# Reviewing minibinder candidates against PqqD

The target was coenzyme PQQ synthesis protein D (PqqD) from Shimia.

Target sequence: MKNVGYQNASLCWQAARECSVETNSKGAILTERACGTRHYLNATAAIVYLLCDKCHSTEDIAGFIAEQFSLENLPIDDVQGALDQLQAKGLIQRG

Starting minibinder: GSKKSSKEKAEEIMKELVKSKEKVIERLREVAEERGISFETLLTKFVRRFLGPGAEASDSNVRLVLWRLLAAPSEFSNEEIVEFIVEEVLN

A model of the two together, with the target as the first chain:
């Protein structure tokens, strides 16, 4: 059985496209530079997207949220859901 | 001109969500007092409504549910979130 060690590339996330970002307390509006397409992100998705900077893994992003909201457990499922949505939109990729 | 880094922008959004959480908690305490009910009872009903009847009303669970409500794609103000919580758990 193959184990996942063959796929142990960096798990840090990064933006997949150049976007301008307009933020507020309710989230963000991303505008793709190449085509002008707009994406409306709620606050969770906006925070997750902004931390996709080649330096944060899924666990690092969840740790950021847990630290700021004083959560006992990492909100991995919430973060993964946001990452899945952003990835489905083509806005992020693994590093 | 100089721009904030993406991490700084995330920190700013998070800071505003934390302020909103604090305001919502404060308003819930005031509503409990106005309605003559224990704040702890209000929070227990709140947590169980959103996390299930077996959920403990720990500070962490209260903050988790507030995170999810505050970060939702809605245009609700902090007071509208308070009214939503009150209606869901007291009505």

All structures and binding outcomes here were computed, and no measured affinities back them up.

## 1. E11F, E16A and R68E

With E11F, E16A and R68E, the candidate was an equivalent predicted binder, so the starting design stayed the baseline. The binder's Phe11 kept its position's contact with target Phe64 and added Gln68, while Ala16 still touched target Ser25. Binder Glu68 replaced a salt bridge to target Asp78 with a like-charge pairing. Extra packing may have offset that repulsion.

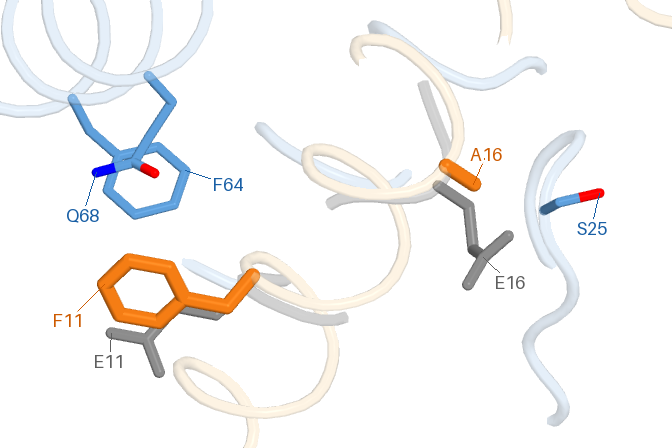
E11F and E16A beside target Ser25, Phe64 and Gln68, with old side chains in gray, new ones in orange and target residues in blue. Each close-up shows one of several predicted models, with close polar atoms joined by dashes; the description keeps to bonds found in a majority of the models.

## 2. K9I, L17Q and R68E

K9I, L17Q and R68E made a far poorer predicted binder. Binder Ile9 preserved packing on target Leu50, and Glu68 again faced target Asp78. Binder Gln17 met target Ala43, placing a polar amide where leucine had grazed Ala43, Ile47 and Phe69. Since R68E had been tolerated in other company, polarity in this hydrophobic spot was a plausible contributor.

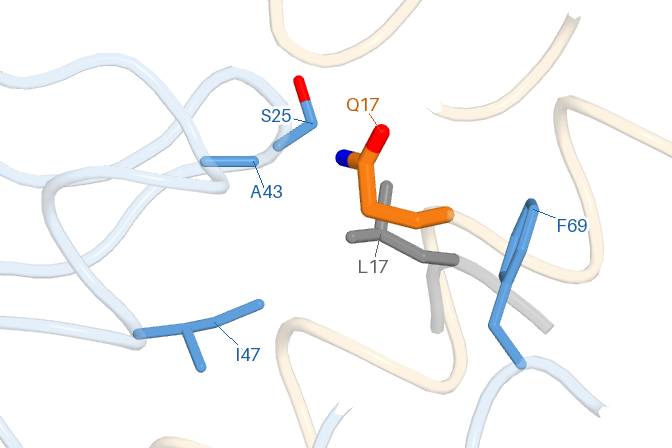
L17Q near target Ser25, Ala43, Ile47 and Phe69.

## 3. K7I, V18A and L70M

The candidate carrying K7I, V18A and L70M was a poorer predicted binder. Binder position 7 shifted from target Leu51 to His56, Ala18 scarcely reached target Phe69, and Met70 found no lasting partner. Binder Ala10 and Trp67 also left target Ile47. Thinner coverage of the hydrophobic surface probably mattered.

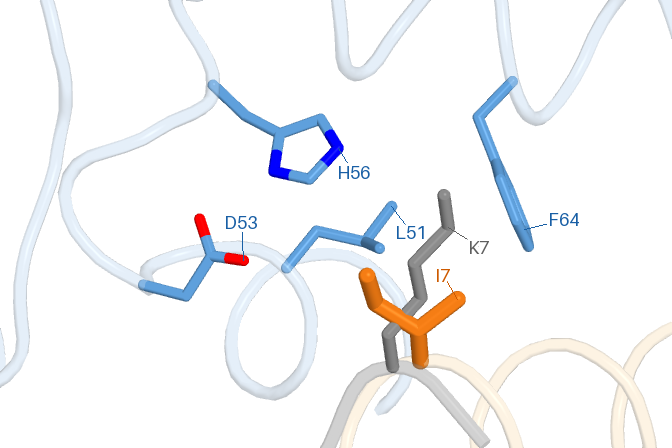
K7I with target Leu51, Asp53, His56 and Phe64.

## 4. A10L, M14Q and L64M

Combining A10L, M14Q and L64M gave a much poorer predicted binder. Binder Leu10 added target Phe64 to its partners, and Met64 settled against target Leu71. Binder Gln14 hydrogen-bonded to target Gln68 but gave up methionine's packing on Ile65 and Phe69. The polar bond may have been a poor trade, though the bulkier leucine could also have displaced the first helix.

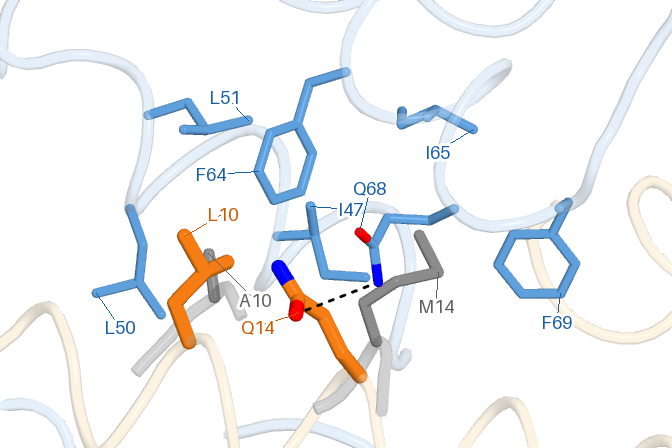
A10L and M14Q against target Ile47, Leu50, Leu51, Phe64, Ile65, Gln68 and Phe69.

## 5. S6N, M14E and R68H

S6N, M14E and R68H produced a far poorer predicted binder. Binder Asn6 stayed on target Leu50, and His68 turned the salt bridge with target Asp78 into a hydrogen bond. Binder Glu14 touched target Ile47 and Gln68 but lost Phe64, Ile65 and Phe69. A carboxylate is costly to bury among such residues, making this the likeliest cause.

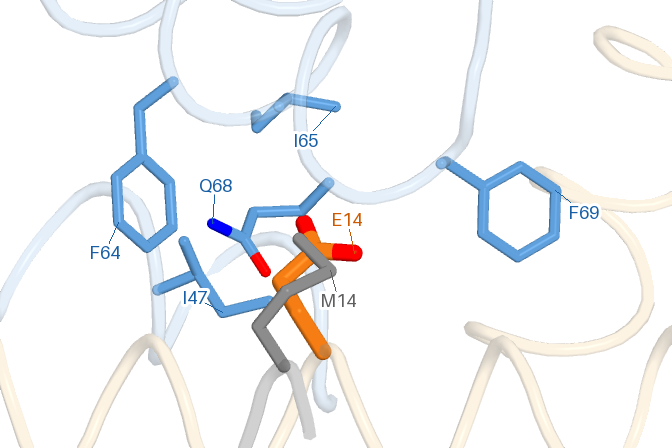
M14E among target Ile47, Phe64, Ile65, Gln68 and Phe69.

## 6. K9L and W67F

With K9L and W67F, the candidate was a better predicted binder and became the baseline. Binder Leu9 kept target Leu50 and added Thr23, offering a nonpolar side chain where lysine had carried a charge. Binder Phe67 held target Ile65 and Phe69 while dropping tryptophan's contacts with Thr44 and Ile47. The smaller ring may have fitted more easily, but neither change was tested alone.

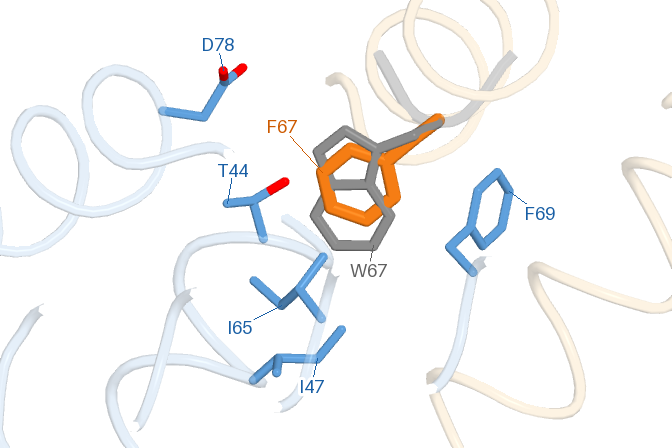
W67F with target Thr44, Ile47, Ile65, Phe69 and Asp78.

## 7. K21R and A71G

K21R and A71G yielded a better predicted binder, and both were carried forward. Binder Arg21 packed on target Phe69, as lysine had, and also hydrogen-bonded to its backbone. Binder Ala71 had only brushed the target, whereas Gly71 formed backbone hydrogen bonds with target Asn42 and Thr44. Removing the methyl group apparently let the chains approach more closely.

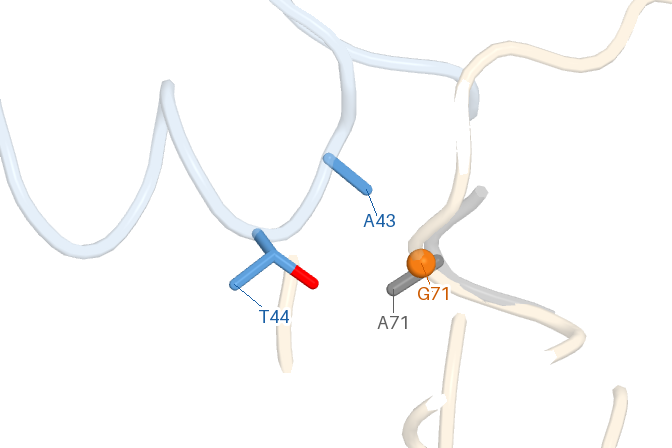
A71G next to target Ala43 and Thr44.

## 8. A72Y and F84Y

Adding A72Y and F84Y left an equivalent predicted binder, and neither was kept. Binder Tyr72 packed on target Thr44 and bonded through its backbone to Asn42, which alanine had hardly touched. However, binder Gly71 lost its own bond to that residue, so the exchange may have evened out. Binder position 84 remained without steady contact.

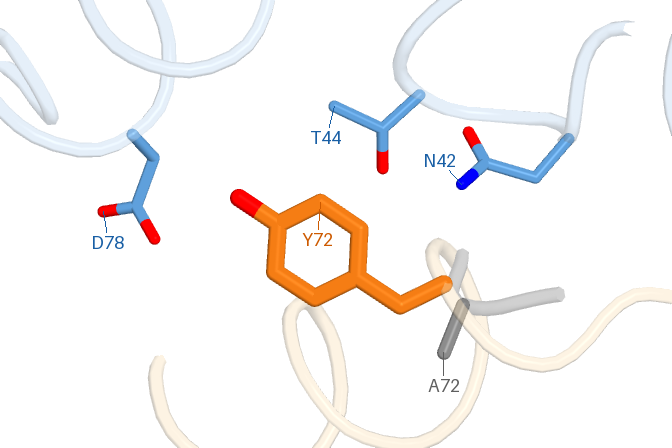
A72Y near target Asn42, Thr44 and Asp78.

## 9. S6A, A10G and R21Q

The candidate with S6A, A10G and R21Q was a much poorer predicted binder. Binder Ala6 barely reached target Leu50, and Gly10 largely surrendered alanine's packing on target Ile47, Leu50, Leu51 and Phe64. Binder Gln21 lost the backbone bond to target Phe69. These losses likely loosened the first helix at both ends, and glycine may also have destabilized it.

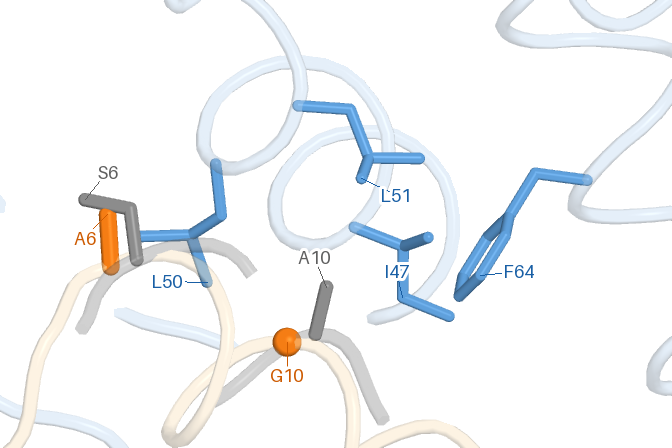
A10G and S6A facing target Ile47, Leu50, Leu51 and Phe64.

## 10. I13F, E16Q and F67D

I13F, E16Q and F67D resulted in a far poorer predicted binder. The complex could not be modelled reliably, so the new contacts were unknown. In the baseline, binder Ile13 lay on target Thr23, Ala43 and Ile47, Glu16 on target Ser25, and Phe67 on target Thr44, Ile65 and Phe69. Replacing that ring with a short, charged aspartate seemed the most disruptive change.

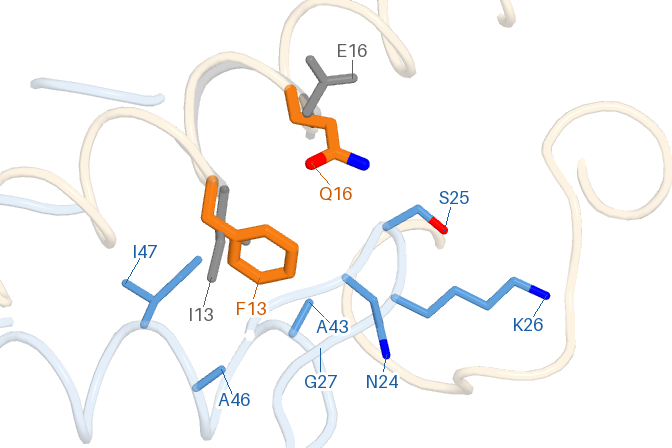
I13F and E16Q with target Asn24, Ser25, Lys26, Gly27, Ala43, Ala46 and Ile47.

## 11. R21A and F67L

Together, R21A and F67L made a poorer predicted binder. Binder Ala21 still touched target Phe69 but had no side-chain donor for its backbone. Binder Leu67 retained target Phe69 while losing Thr44 and Ile65. Leucine was nonpolar but seemingly too small to span this patch, although the missing hydrogen bond could share the blame.

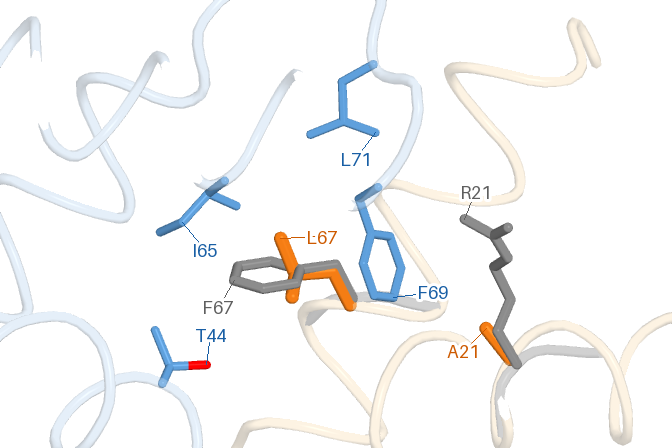
F67L and R21A around target Thr44, Ile65, Phe69 and Leu71.

## 12. L17E and F67W

L17E with F67W gave a far poorer predicted binder. Binder Glu17 placed a charge against target Ala43, where leucine had packed. Binder Trp67 added target Ile47 and Asp78, while Arg21 lost its bond to target Phe69. Tryptophan had been accommodated in the starting design, so suspicion fell more on Glu17, echoing the L17Q candidate.

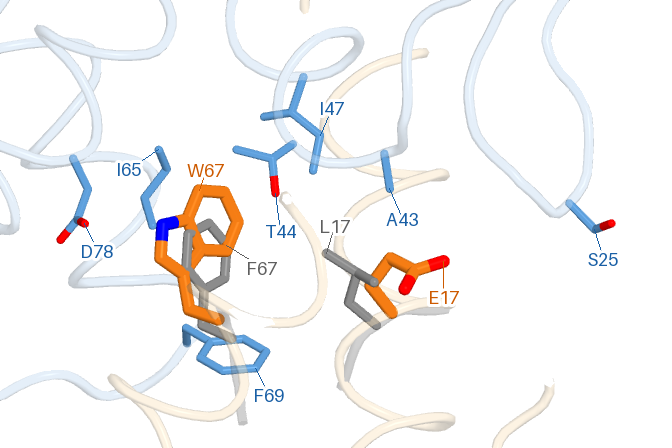
F67W and L17E with target Ser25, Ala43, Thr44, Ile47, Ile65, Phe69 and Asp78.

## 13. L64F and R68L

A poorer predicted binder came from L64F and R68L. Binder Phe64 packed on target Leu71 without gaining new partners. Binder Leu68 still touched target Asp78, but the salt bridge was gone. Leaving that carboxylate against a nonpolar side chain may have hurt, as may the larger ring.

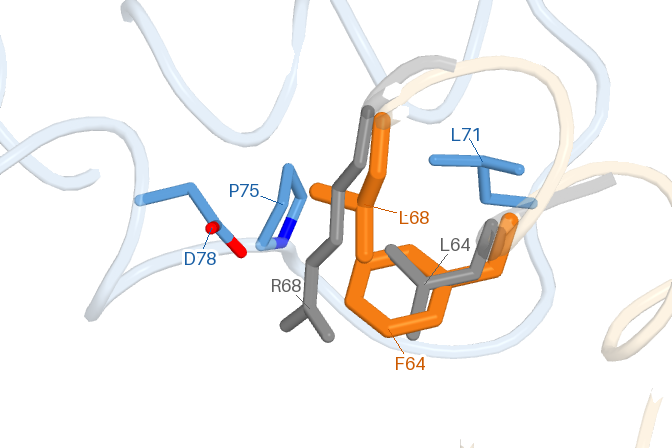
L64F and R68L beside target Leu71, Pro75 and Asp78.

## 14. L42F, A72Y and P73Y

The candidate combining L42F, A72Y and P73Y was a better predicted binder and became the baseline. Binder Tyr72 again packed on target Thr44 and took over Gly71's bond to target Asn42. Neither Phe42 nor Tyr73 of the binder held a steady contact, but its Ser74 gained hydrogen bonds to the backbones of target Lys26 and Ala43. Since A72Y had brought no gain alongside F84Y, removing the proline may have helped by freeing this loop.

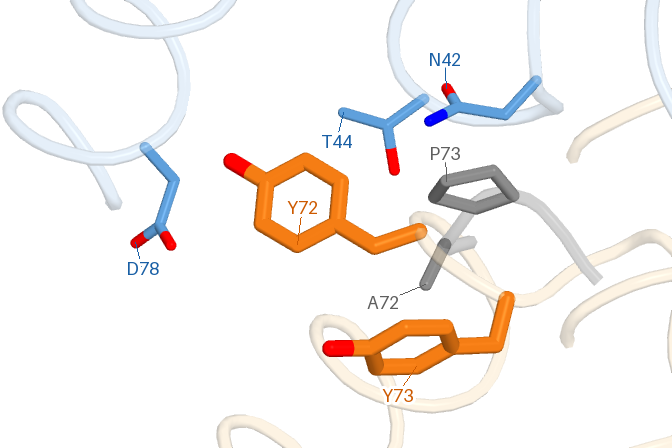
A72Y and P73Y near target Asn42, Thr44 and Asp78.

## 15. K7M and R68Q

With K7M and R68Q, the candidate was a comparable predicted binder, and the baseline stood. Binder Met7 matched lysine's packing on target Leu51 and Phe64, suggesting that a long, flexible chain mattered more than charge. Binder Gln68 exchanged the salt bridge with target Asp78 for a hydrogen bond, apparently an adequate substitute here.

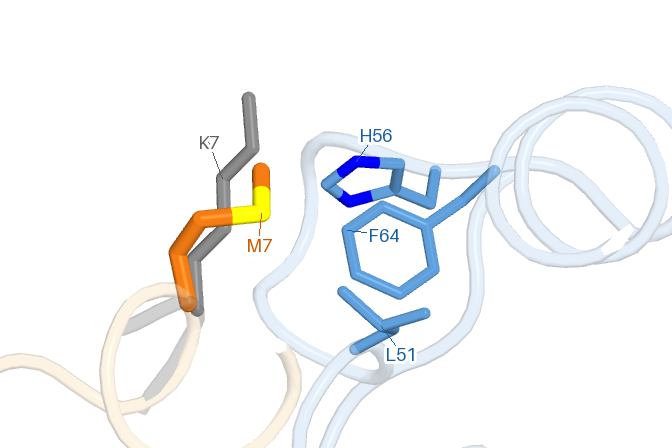
K7M alongside target Leu51, His56 and Phe64.

## 16. S6P, I13F and R21Q

S6P, I13F and R21Q led to a poorer predicted binder. Binder Pro6 and Gln21 lost hydrogen bonds to the backbones of target Leu50 and Phe69, respectively. Binder Phe13 left target Thr23 and spread onto Asn24, Ser25, Gly27 and Ala46, while binder Ala10 lost target Ile47 and Phe64. The ring may have wedged the helix outward despite its broader contact.

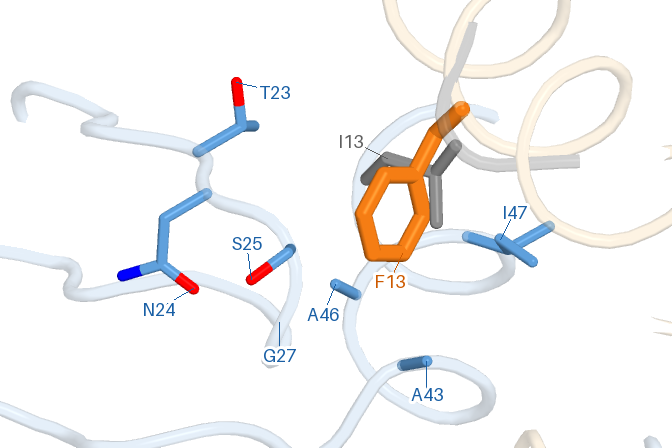
I13F among target Thr23, Asn24, Ser25, Gly27, Ala43, Ala46 and Ile47.

## 17. E16N and G71L

E16N and G71L made a much poorer predicted binder. Binder Asn16 hardly reached target Ser25. Binder Leu71 packed on target Thr44 but forfeited glycine's backbone bonds to Ala43 and Thr44, and binder Tyr72 and Ser74 lost their bonds to target Asn42 and Lys26. Because E16A had been tolerated, leucine's bulk was the more probable cause.

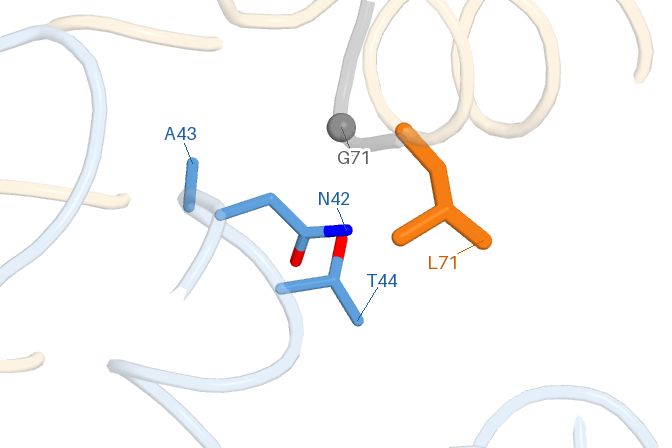
G71L against target Asn42, Ala43 and Thr44.

## The final design and what PqqD wants

Candidate 14 was the best overall, a far better predicted binder than the start. It carried K9L, K21R, L42F, W67F, A71G, A72Y and P73Y.

Final sequence: GSKKSSKELAEEIMKELVKSREKVIERLREVAEERGISFETFLTKFVRRFLGPGAEASDSNVRLVLFRLLGYYSEFSNEEIVEFIVEEVLN

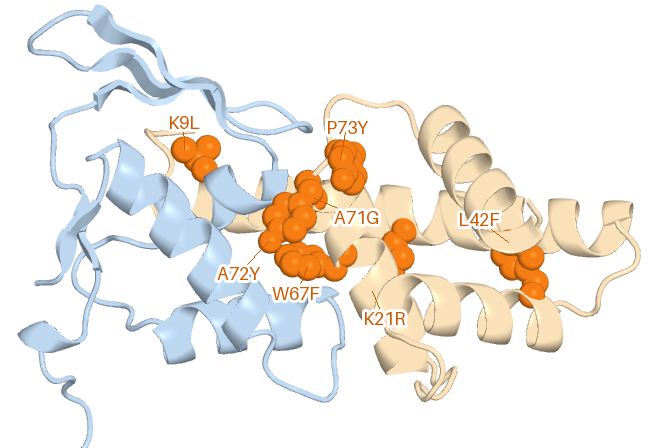
The final complex, with the target in pale blue, the binder in pale orange and side chains that differ from the start as orange spheres.

The predictions favored nonpolar coverage of target Ile47, Leu50, Leu51, Phe64, Ile65 and Phe69. On the binder's first helix, that meant leucine at 9 and 17, a small alanine at 10, isoleucine at 13, methionine at 14 and valine at 18, with lysine or methionine at 7. On its third helix, phenylalanine at 67 fared best.

Around this core, they favored hydrogen bonds to the target's backbone from binder Ser6, Arg21, Ser60, Arg63 and Ser74. Glycine at binder position 71, followed by a proline-free loop, suited the close approach to target Asn42, Ala43 and Thr44. Arginine or glutamine at binder position 68 could partner target Asp78, though the salt bridge was not essential.

The binder changes to avoid, by these predictions, were polar or charged residues at 14 and 17, aspartate or leucine at 67, glycine or leucine at 10, phenylalanine at 13, shorter side chains at 21 and bulk at 71. Every candidate combined changes, so these preferences remained inferences about individual positions.